Engineer: The target is NsrR, an HTH-type transcriptional repressor from Pseudomonadota: MRLSVQTDYALRTLMYLAAHKGQHSITEIARQYGISKNHLMKVAQRLAAEGFVDSVRGRSGGLLLNQPADKINVGHVVRTFEELGGFVECFNAADGGCIVTPVCGLRHVLADGVEAFLRHLDGFTLADLVGDKAQFISVWE

The starting design is a 65-residue minibinder: SSPSERLFEIIDSFFEVAREERPGEEVERLLRAFESVRRNGRNSPRSFIRLLDIFFALLRILMSS

Computed backbone of the complex, before any changes:
Amino acid sequence: MRLSVQTDYALRTLMYLAAHKGQHSITEIARQYGISKNHLMKVAQRLAAEGFVDSVRGRSGGLLLNQPADKINVGHVVRTFEELGGFVECFNAADGGCIVTPVCGLRHVLADGVEAFLRHLDGFTLADLVGDKAQFISVWE
Amino acid sequence: SSPSERLFEIIDSFFEVAREERPGEEVERLLRAFESVRRNGRNSPRSFIRLLDIFFALLRILMSS
Repeated sequence: MRLSVQTDYALRTLMYLAAHKGQHSITEIARQYGISKNHLMKVAQRLAAEGFVDSVRGRSGGLLLNQPADKINVGHVVRTFEELGGFVECFNAADGGCIVTPVCGLRHVLADGVEAFLRHLDGFTLADLVGDKAQFISVWE
Repeated sequence: SSPSERLFEIIDSFFEVAREERPGEEVERLLRAFESVRRNGRNSPRSFIRLLDIFFALLRILMSS
């Protein structure tokens, strides 16, 4: 499984809003990343539904973070969009294969690794990802 | 340290497993992409997203039968 397009766009959108504080239009964000406006609209709807952003209507409308960037957990974002809990459940639910073969041992190591990966991300906020605001803006623009 | 630093260690560990359990061109291609990220932009937000993509691609290979 690769990082989904929704998760990629969600992370880019959140990082843009964290780096360029305030309210920003979907058109502006889509242009900055060279991505489809229609795809970004779908991502924005999900980000609002999951409680990461507020959407403001009208000509001056746009997106803004609904909480400070240092309160938005990176692991939470990834867990929300990638269904990584399903991976852990799948490893645990593979009862017949795990008991009798070397594949079972590999699945256990992988489950531990996925959990370590997610726990590492749980230690960081959106603010940590953007770091030095000036440097972040330079890299993306 | 940065969000990306620990990820390199975790992904290194997964590559060690993958090269032993699933040797092949796909794993080597991902390894080259991973090393490119290490050389070119370890702490950028774009590199962070690329590390996530590499990790999940590698995980998919390891999960396949």

How does it sit?

Analyst: All structures and binding effects here are computed, not measured. Binder helix 1 lays Leu7, Ile10 and Phe14 along the target helix spanning Leu110 to His120. Binder helix 3 runs from target Met15 and Trp140, past Leu129 and Phe117, to Phe87 and Leu110.

Engineer: Each trial alters the template, the best binder so far. What comes of Ser4Tyr, Arg46Glu and Ile49Leu?

Analyst: Computed binding goes up, and all three enter the template. Tyr4 reaches target Phe124, where serine had no stable partner. Position 46 trades target Trp140 for a salt bridge with Arg12, and Leu49 adds target Leu11 to Arg12 and Met15. Charge pairing and hydrophobic burial may both help, but the pose shifts and no substitution is isolated.

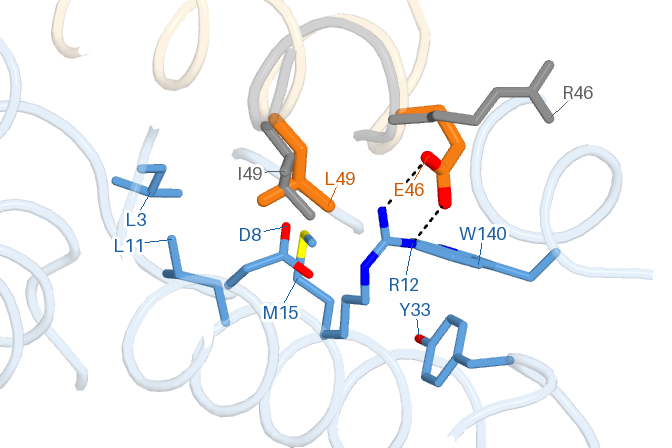
Ile49Leu and Arg46Glu near target Leu11, Arg12 and Met15, with old side chains gray, new ones orange and target residues blue. The close-ups each come from a single predicted structure, whose polar contacts are dashed; only those that persist from model to model count as bonds in the text.

Engineer: What does Ile10His do?

Analyst: It is computed to be unfavorable. Histidine keeps target Ala116 and Phe117 and adds His120, but binder Tyr4, Leu7 and Glu21 lose contacts. A polar ring probably suits this patch less than isoleucine.

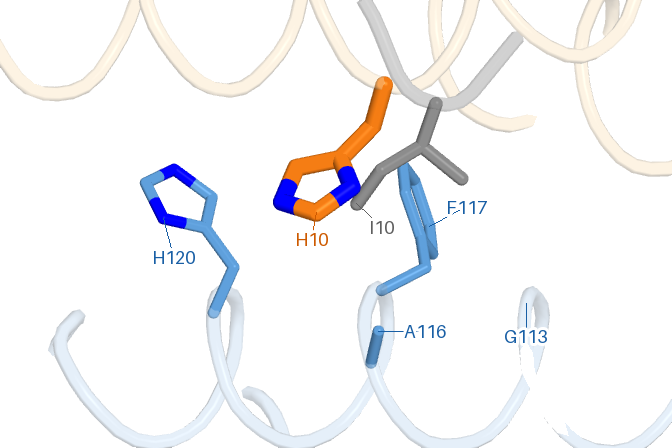
Ile10His beside target Ala116, Phe117 and His120.

Engineer: And Glu46Arg, Phe55Tyr and Met63Ser?

Analyst: Computed binding falls sharply, with no reliable pose. In the template, Glu46 pairs with target Arg12, Phe55 covers target Val114 and Phe117, and Met63 meets target Gly86 and Phe87. Charge repulsion or added polarity could be responsible.

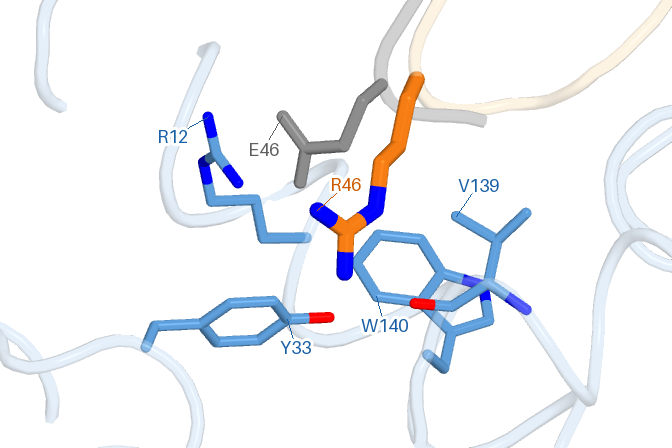
Glu46Arg laid onto the template's pose, near target Arg12 and Trp140.

Engineer: How about Arg6Gln, Phe14Met and Glu21Phe?

Analyst: Together they lower computed binding. Gln6 stays on target His120 and adds a hydrogen bond. However, Met14 only grazes target Leu110, where phenylalanine covered Leu110, Gly113 and Val114, and position 21 loosens from target Leu106. The lost packing may outweigh the new bond.

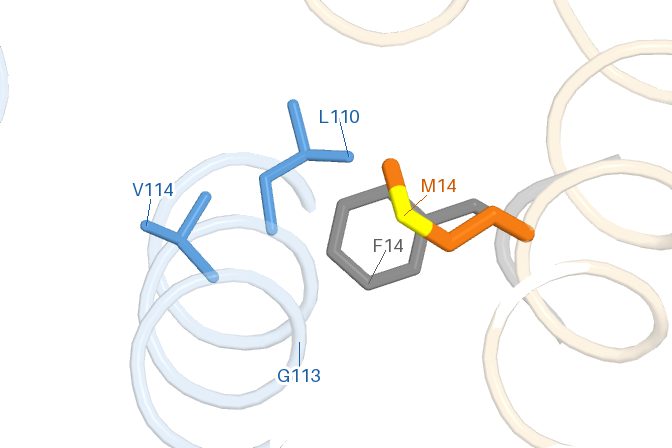
Phe14Met by target Leu110, Gly113 and Val114.

Engineer: What happens with Phe48Asn and Leu52Ile?

Analyst: Computed binding drops steeply. Asn48 hydrogen-bonds to the backbone of target Leu129 but gives up Val74 and Leu121. Ile52 keeps target Leu3 while losing Phe117 and Leu121, and the binder shifts. Taking a ring out of a hydrophobic hollow is a plausible cause, though not isolated.

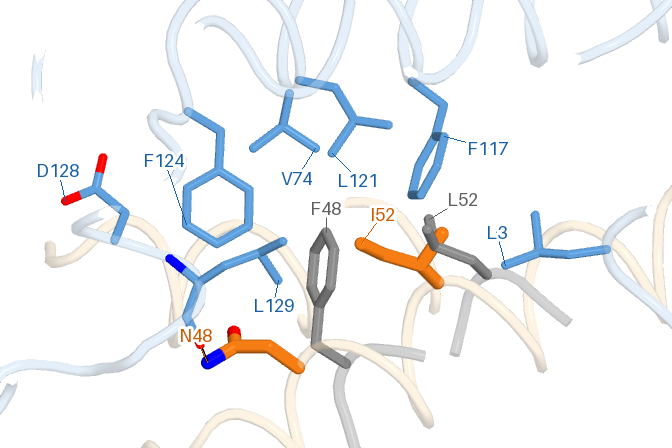
Phe48Asn and Leu52Ile among target Leu3, Phe117, Leu121 and Leu129.

Engineer: And Leu49Gln alone?

Analyst: It is computed to be strongly unfavorable, and the binder's placement becomes uncertain. Leucine rests against target Leu11, Arg12 and Met15, where an amide would likely shed water without finding good partners.

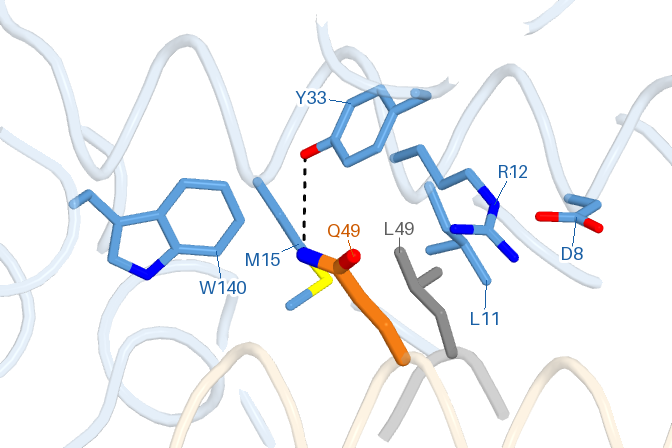
Leu49Gln near target Leu11, Arg12 and Met15.

Engineer: What about Phe14Tyr with Leu62Met?

Analyst: Computed binding goes down. Tyr14 hydrogen-bonds to the backbone of target Gly113 but leaves Leu110 and Val114, while Met62 touches target Leu110 as leucine did. Exchanging nonpolar contact for a hydrogen bond may be a poor trade here.

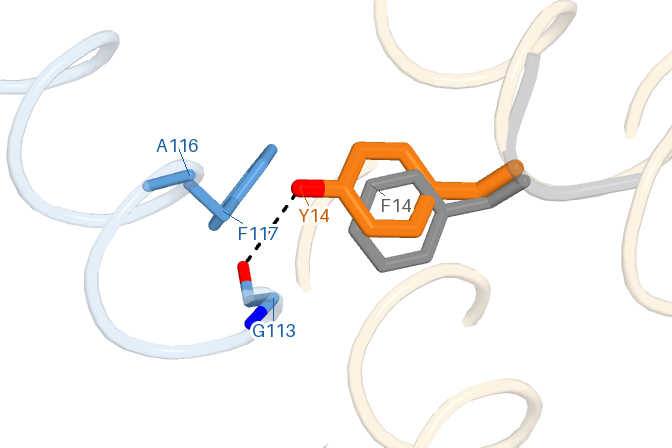
Phe14Tyr near target Gly113, Ala116 and Phe117, with the old binder laid onto the new pose.

Engineer: How do Leu7Ala, Glu46Asp and Phe55Tyr fare?

Analyst: They bring a large fall in computed binding, leaving no trustworthy pose. Alanine probably cannot fill leucine's place against target Phe117, His120 and Leu121. Aspartate has less reach toward target Arg12, and tyrosine brings a hydroxyl to a nonpolar contact, so any could contribute.

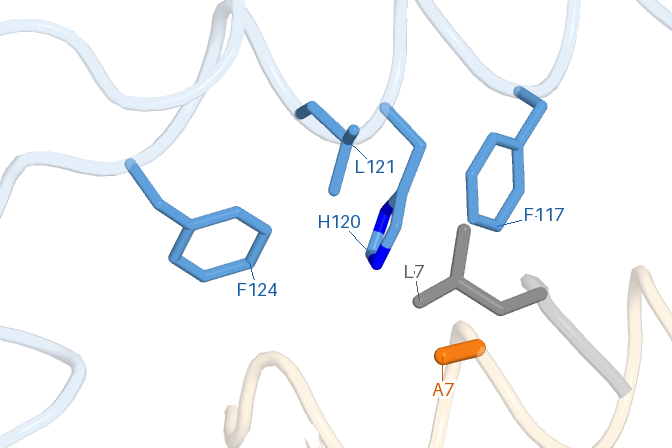
Leu7Ala beside target Phe117, His120 and Leu121.

Engineer: And Phe48Trp?

Analyst: It is computed to be favorable and joins the template. Tryptophan keeps target Leu121 and Leu129 and exchanges Val74 for Phe124. The broader ring seems to fill this hydrophobic hollow better, even though binder Glu46 loses its salt bridge.

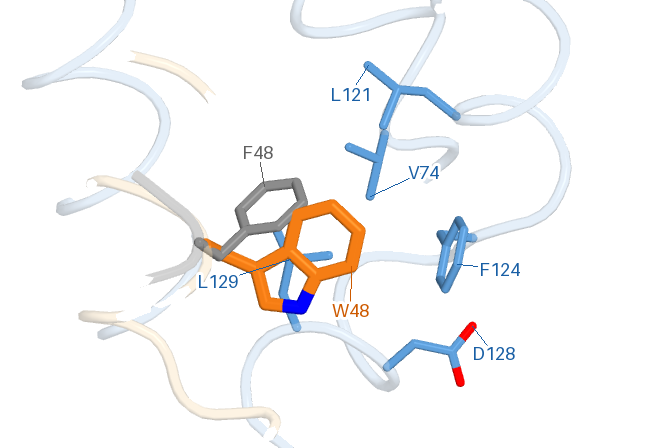
Phe48Trp among target Val74, Leu121, Phe124 and Leu129.

Engineer: What comes of Ile11Leu, Phe56Gln and Ser65Asp?

Analyst: Computed binding goes far down, and no dependable pose emerges. In the template, Ile11 touches target Phe117, Ser65 has no stable partner, and Phe56 sits among target Leu3, Val78, Glu82 and Leu84. Losing that ring is a likely but unproven cause.

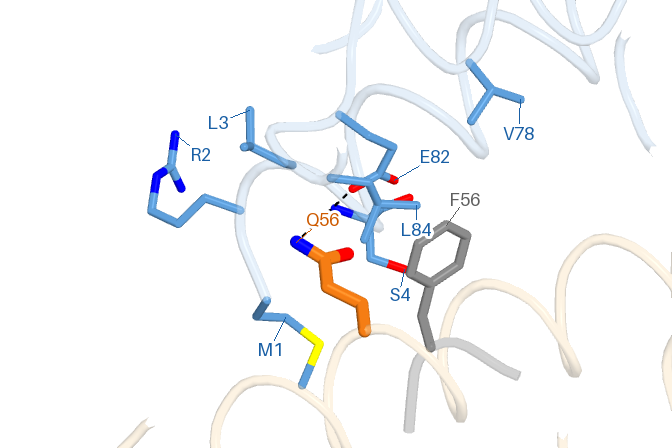
Phe56Gln near target Leu3, Val78, Glu82 and Leu84.

Engineer: What does Ile11Val do?

Analyst: Computed binding is essentially unchanged, so the template keeps isoleucine. Valine still reaches target Phe117, suggesting the extra methyl group matters little.

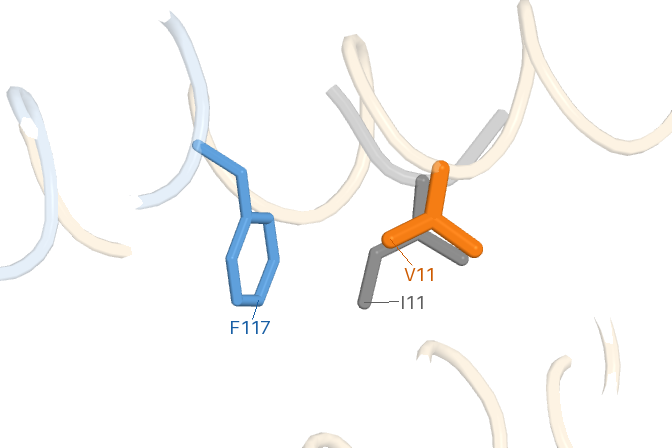
Ile11Val beside target Phe117.

Engineer: And Leu49Lys, Phe56Leu and Arg60Tyr?

Analyst: That set is computed to be very unfavorable, with the binder's position unresolved. Lysine would put charge beside target Leu11, Arg12 and Met15, leucine offers less surface to target Val78 and Leu84, and tyrosine replaces an arginine resting on target Met1. Their effects cannot be separated.

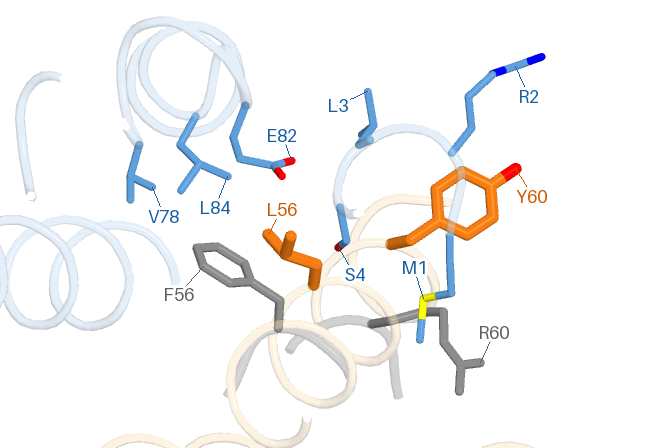
Phe56Leu and Arg60Tyr near target Met1, Val78, Glu82 and Leu84.

Engineer: How about Arg6Trp?

Analyst: Computed binding plunges, and the complex has no reliable arrangement. Arginine lies against target His120. A rigid, bulky ring may not fit there, but the contacts do not explain so large an effect.

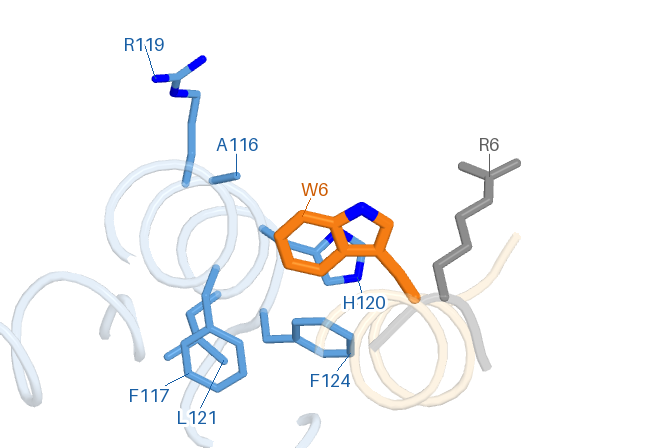
Arg6Trp laid onto the template's pose, near target Arg119 and His120.

Engineer: What happens with Ile10Asp?

Analyst: The loss in computed binding is large, again without a credible pose. Isoleucine contacts target Phe117 and His120, and burying a carboxylate there is probably costly, consistent with the milder penalty for histidine.

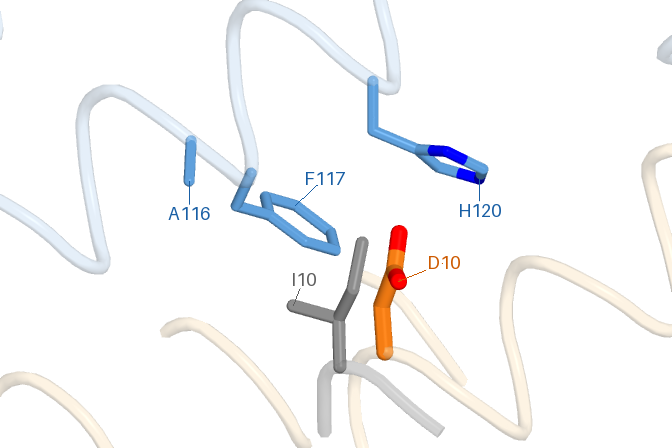
Ile10Asp by target Ala116, Phe117 and His120.

Engineer: And Leu59Trp with Leu62Met?

Analyst: The pair is computed to be strongly unfavorable. Trp59 extends from target Val114 to Met1, Leu84, Phe87 and Leu110, while Met62 stays on target Leu110. Yet binder Phe14, Pro45 and Trp48 all lose contacts, so the extra bulk may disturb the fit elsewhere.

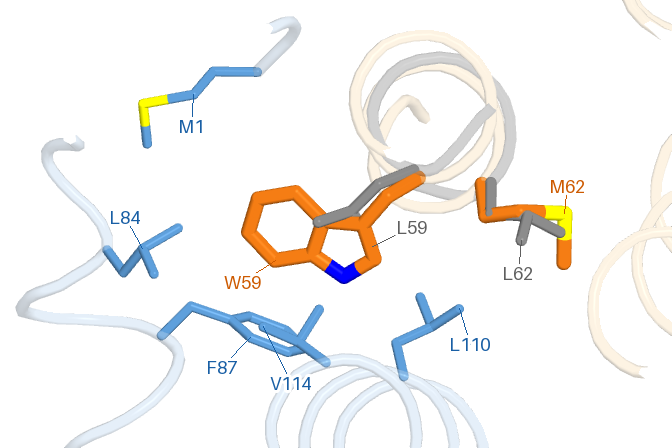
Leu59Trp and Leu62Met among target Phe87, Leu110 and Val114.

Engineer: What about Ile10Met, Phe14Glu and Phe56Tyr?

Analyst: Computed binding goes down sharply, and the binder moves. Met10 swaps target Phe117 for Phe124, and Glu14 abandons target Leu110, Gly113 and Val114. Tyr56 leaves the site around target Val78 for Met1, Arg2, Val114 and Phe117. Added charge and polarity on a hydrophobic face may drive the rearrangement.

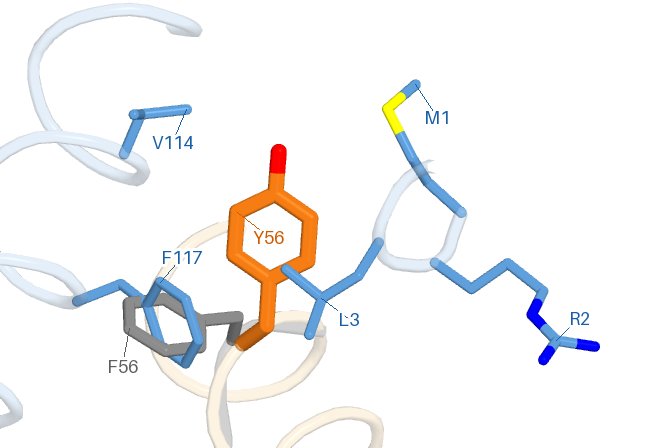
Phe56Tyr near target Met1, Arg2, Val114 and Phe117, with the old binder laid onto the new pose.

Engineer: How do Ile11Val, Asn43Asp and Met63Glu fare?

Analyst: They greatly reduce computed binding. The pose shifts, Asp43 loses asparagine's hydrogen bond to the backbone of target Asp128, and Val11 and Glu63 only brush target Phe117 and Phe87, respectively. Since Ile11Val alone is neutral, the new acids are the likelier cause.

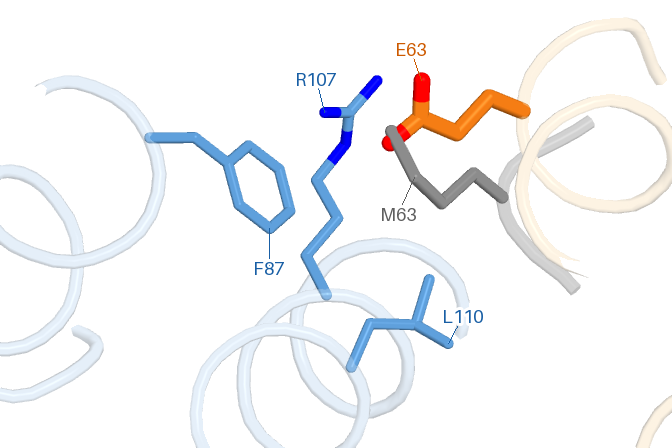
Met63Glu near target Phe87, Arg107 and Leu110.

Engineer: And Tyr4Trp with Glu46Leu?

Analyst: Computed binding is much lower. Trp4 loses tyrosine's contact with target Phe124, while Leu46 finds target Trp140, where this template's glutamate has no steady partner. Binder Ile10 and Phe14 also lose some packing, though the contacts hardly explain the size of the drop.

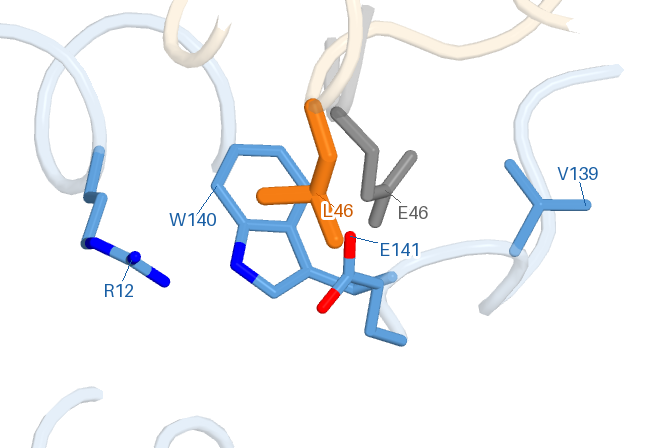
Glu46Leu beside target Arg12 and Trp140.

Engineer: What comes of Pro45Ala and Leu52Ile?

Analyst: Computed binding rises, and both are kept. Ala45 holds proline's contacts with target Met15 and Phe136. Ile52 keeps target Phe117 and trades Leu3 for Leu121, while binder Glu46 regains its salt bridge with target Arg12. Helix 3 may settle better, though neither substitution earns sole credit. Ile52 being tolerated here also points to Asn48 as the earlier problem.

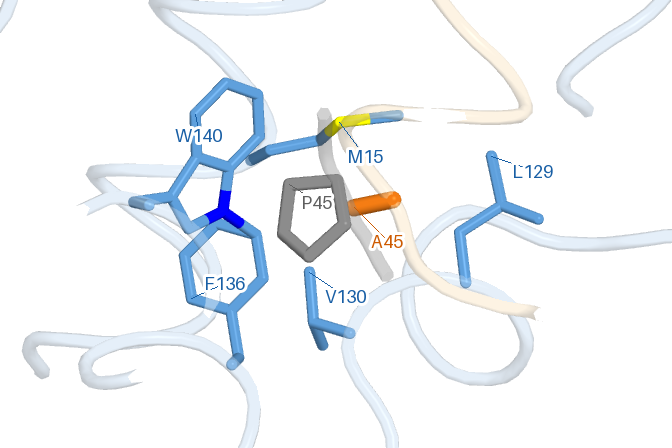
Pro45Ala near target Met15, Phe136 and Trp140.

Engineer: Which design is best overall?

Analyst: The one carrying Ser4Tyr, Pro45Ala, Arg46Glu, Phe48Trp, Ile49Leu and Leu52Ile. Its computed binding is far above the start's, and its interface is confidently predicted: SSPYERLFEIIDSFFEVAREERPGEEVERLLRAFESVRRNGRNSAESWLRLIDIFFALLRILMSS

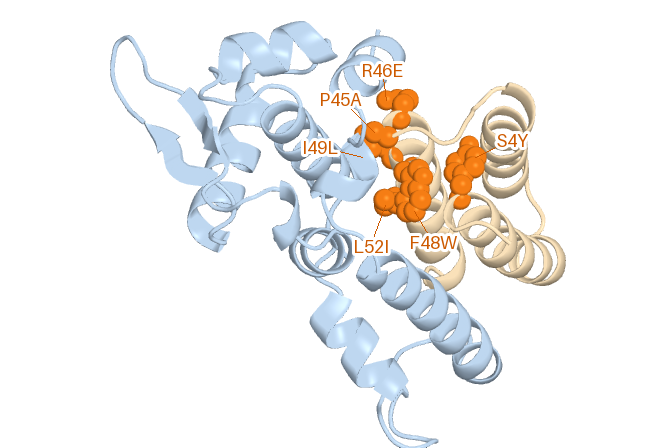
The final complex, with the target pale blue, the binder pale orange and side chains that differ from the start as orange spheres.

Engineer: So what does this target want from a binder?

Analyst: The predictions favor a closely fitted hydrophobic face across two helices. On binder helix 1, that means aliphatic Leu7 and Ile10 against target Phe117 and His120, isoleucine or valine at 11, and Phe14 over target Leu110 and Gly113.

On binder helix 3, single substitutions support tryptophan at 48, against target Leu121, Phe124 and Leu129, and a nonpolar leucine at 49, by target Leu11 and Met15. Combined substitutions suggest, less firmly, keeping binder Phe55, Phe56, Leu59 and Met63, with isoleucine at 52. At the rim, they favor binder Tyr4 and Ala45, and a glutamate at 46 facing target Arg12.

The predictions disfavor polar or charged side chains within that face, most clearly at binder positions 10 and 49, and probably at 14, 48 and 56. Added hydrogen bonds do not appear to repay lost packing. Extra bulk needs room: tryptophan suits position 48, but it is unfavorable at 6, as are the variants carrying it at 4 or 59.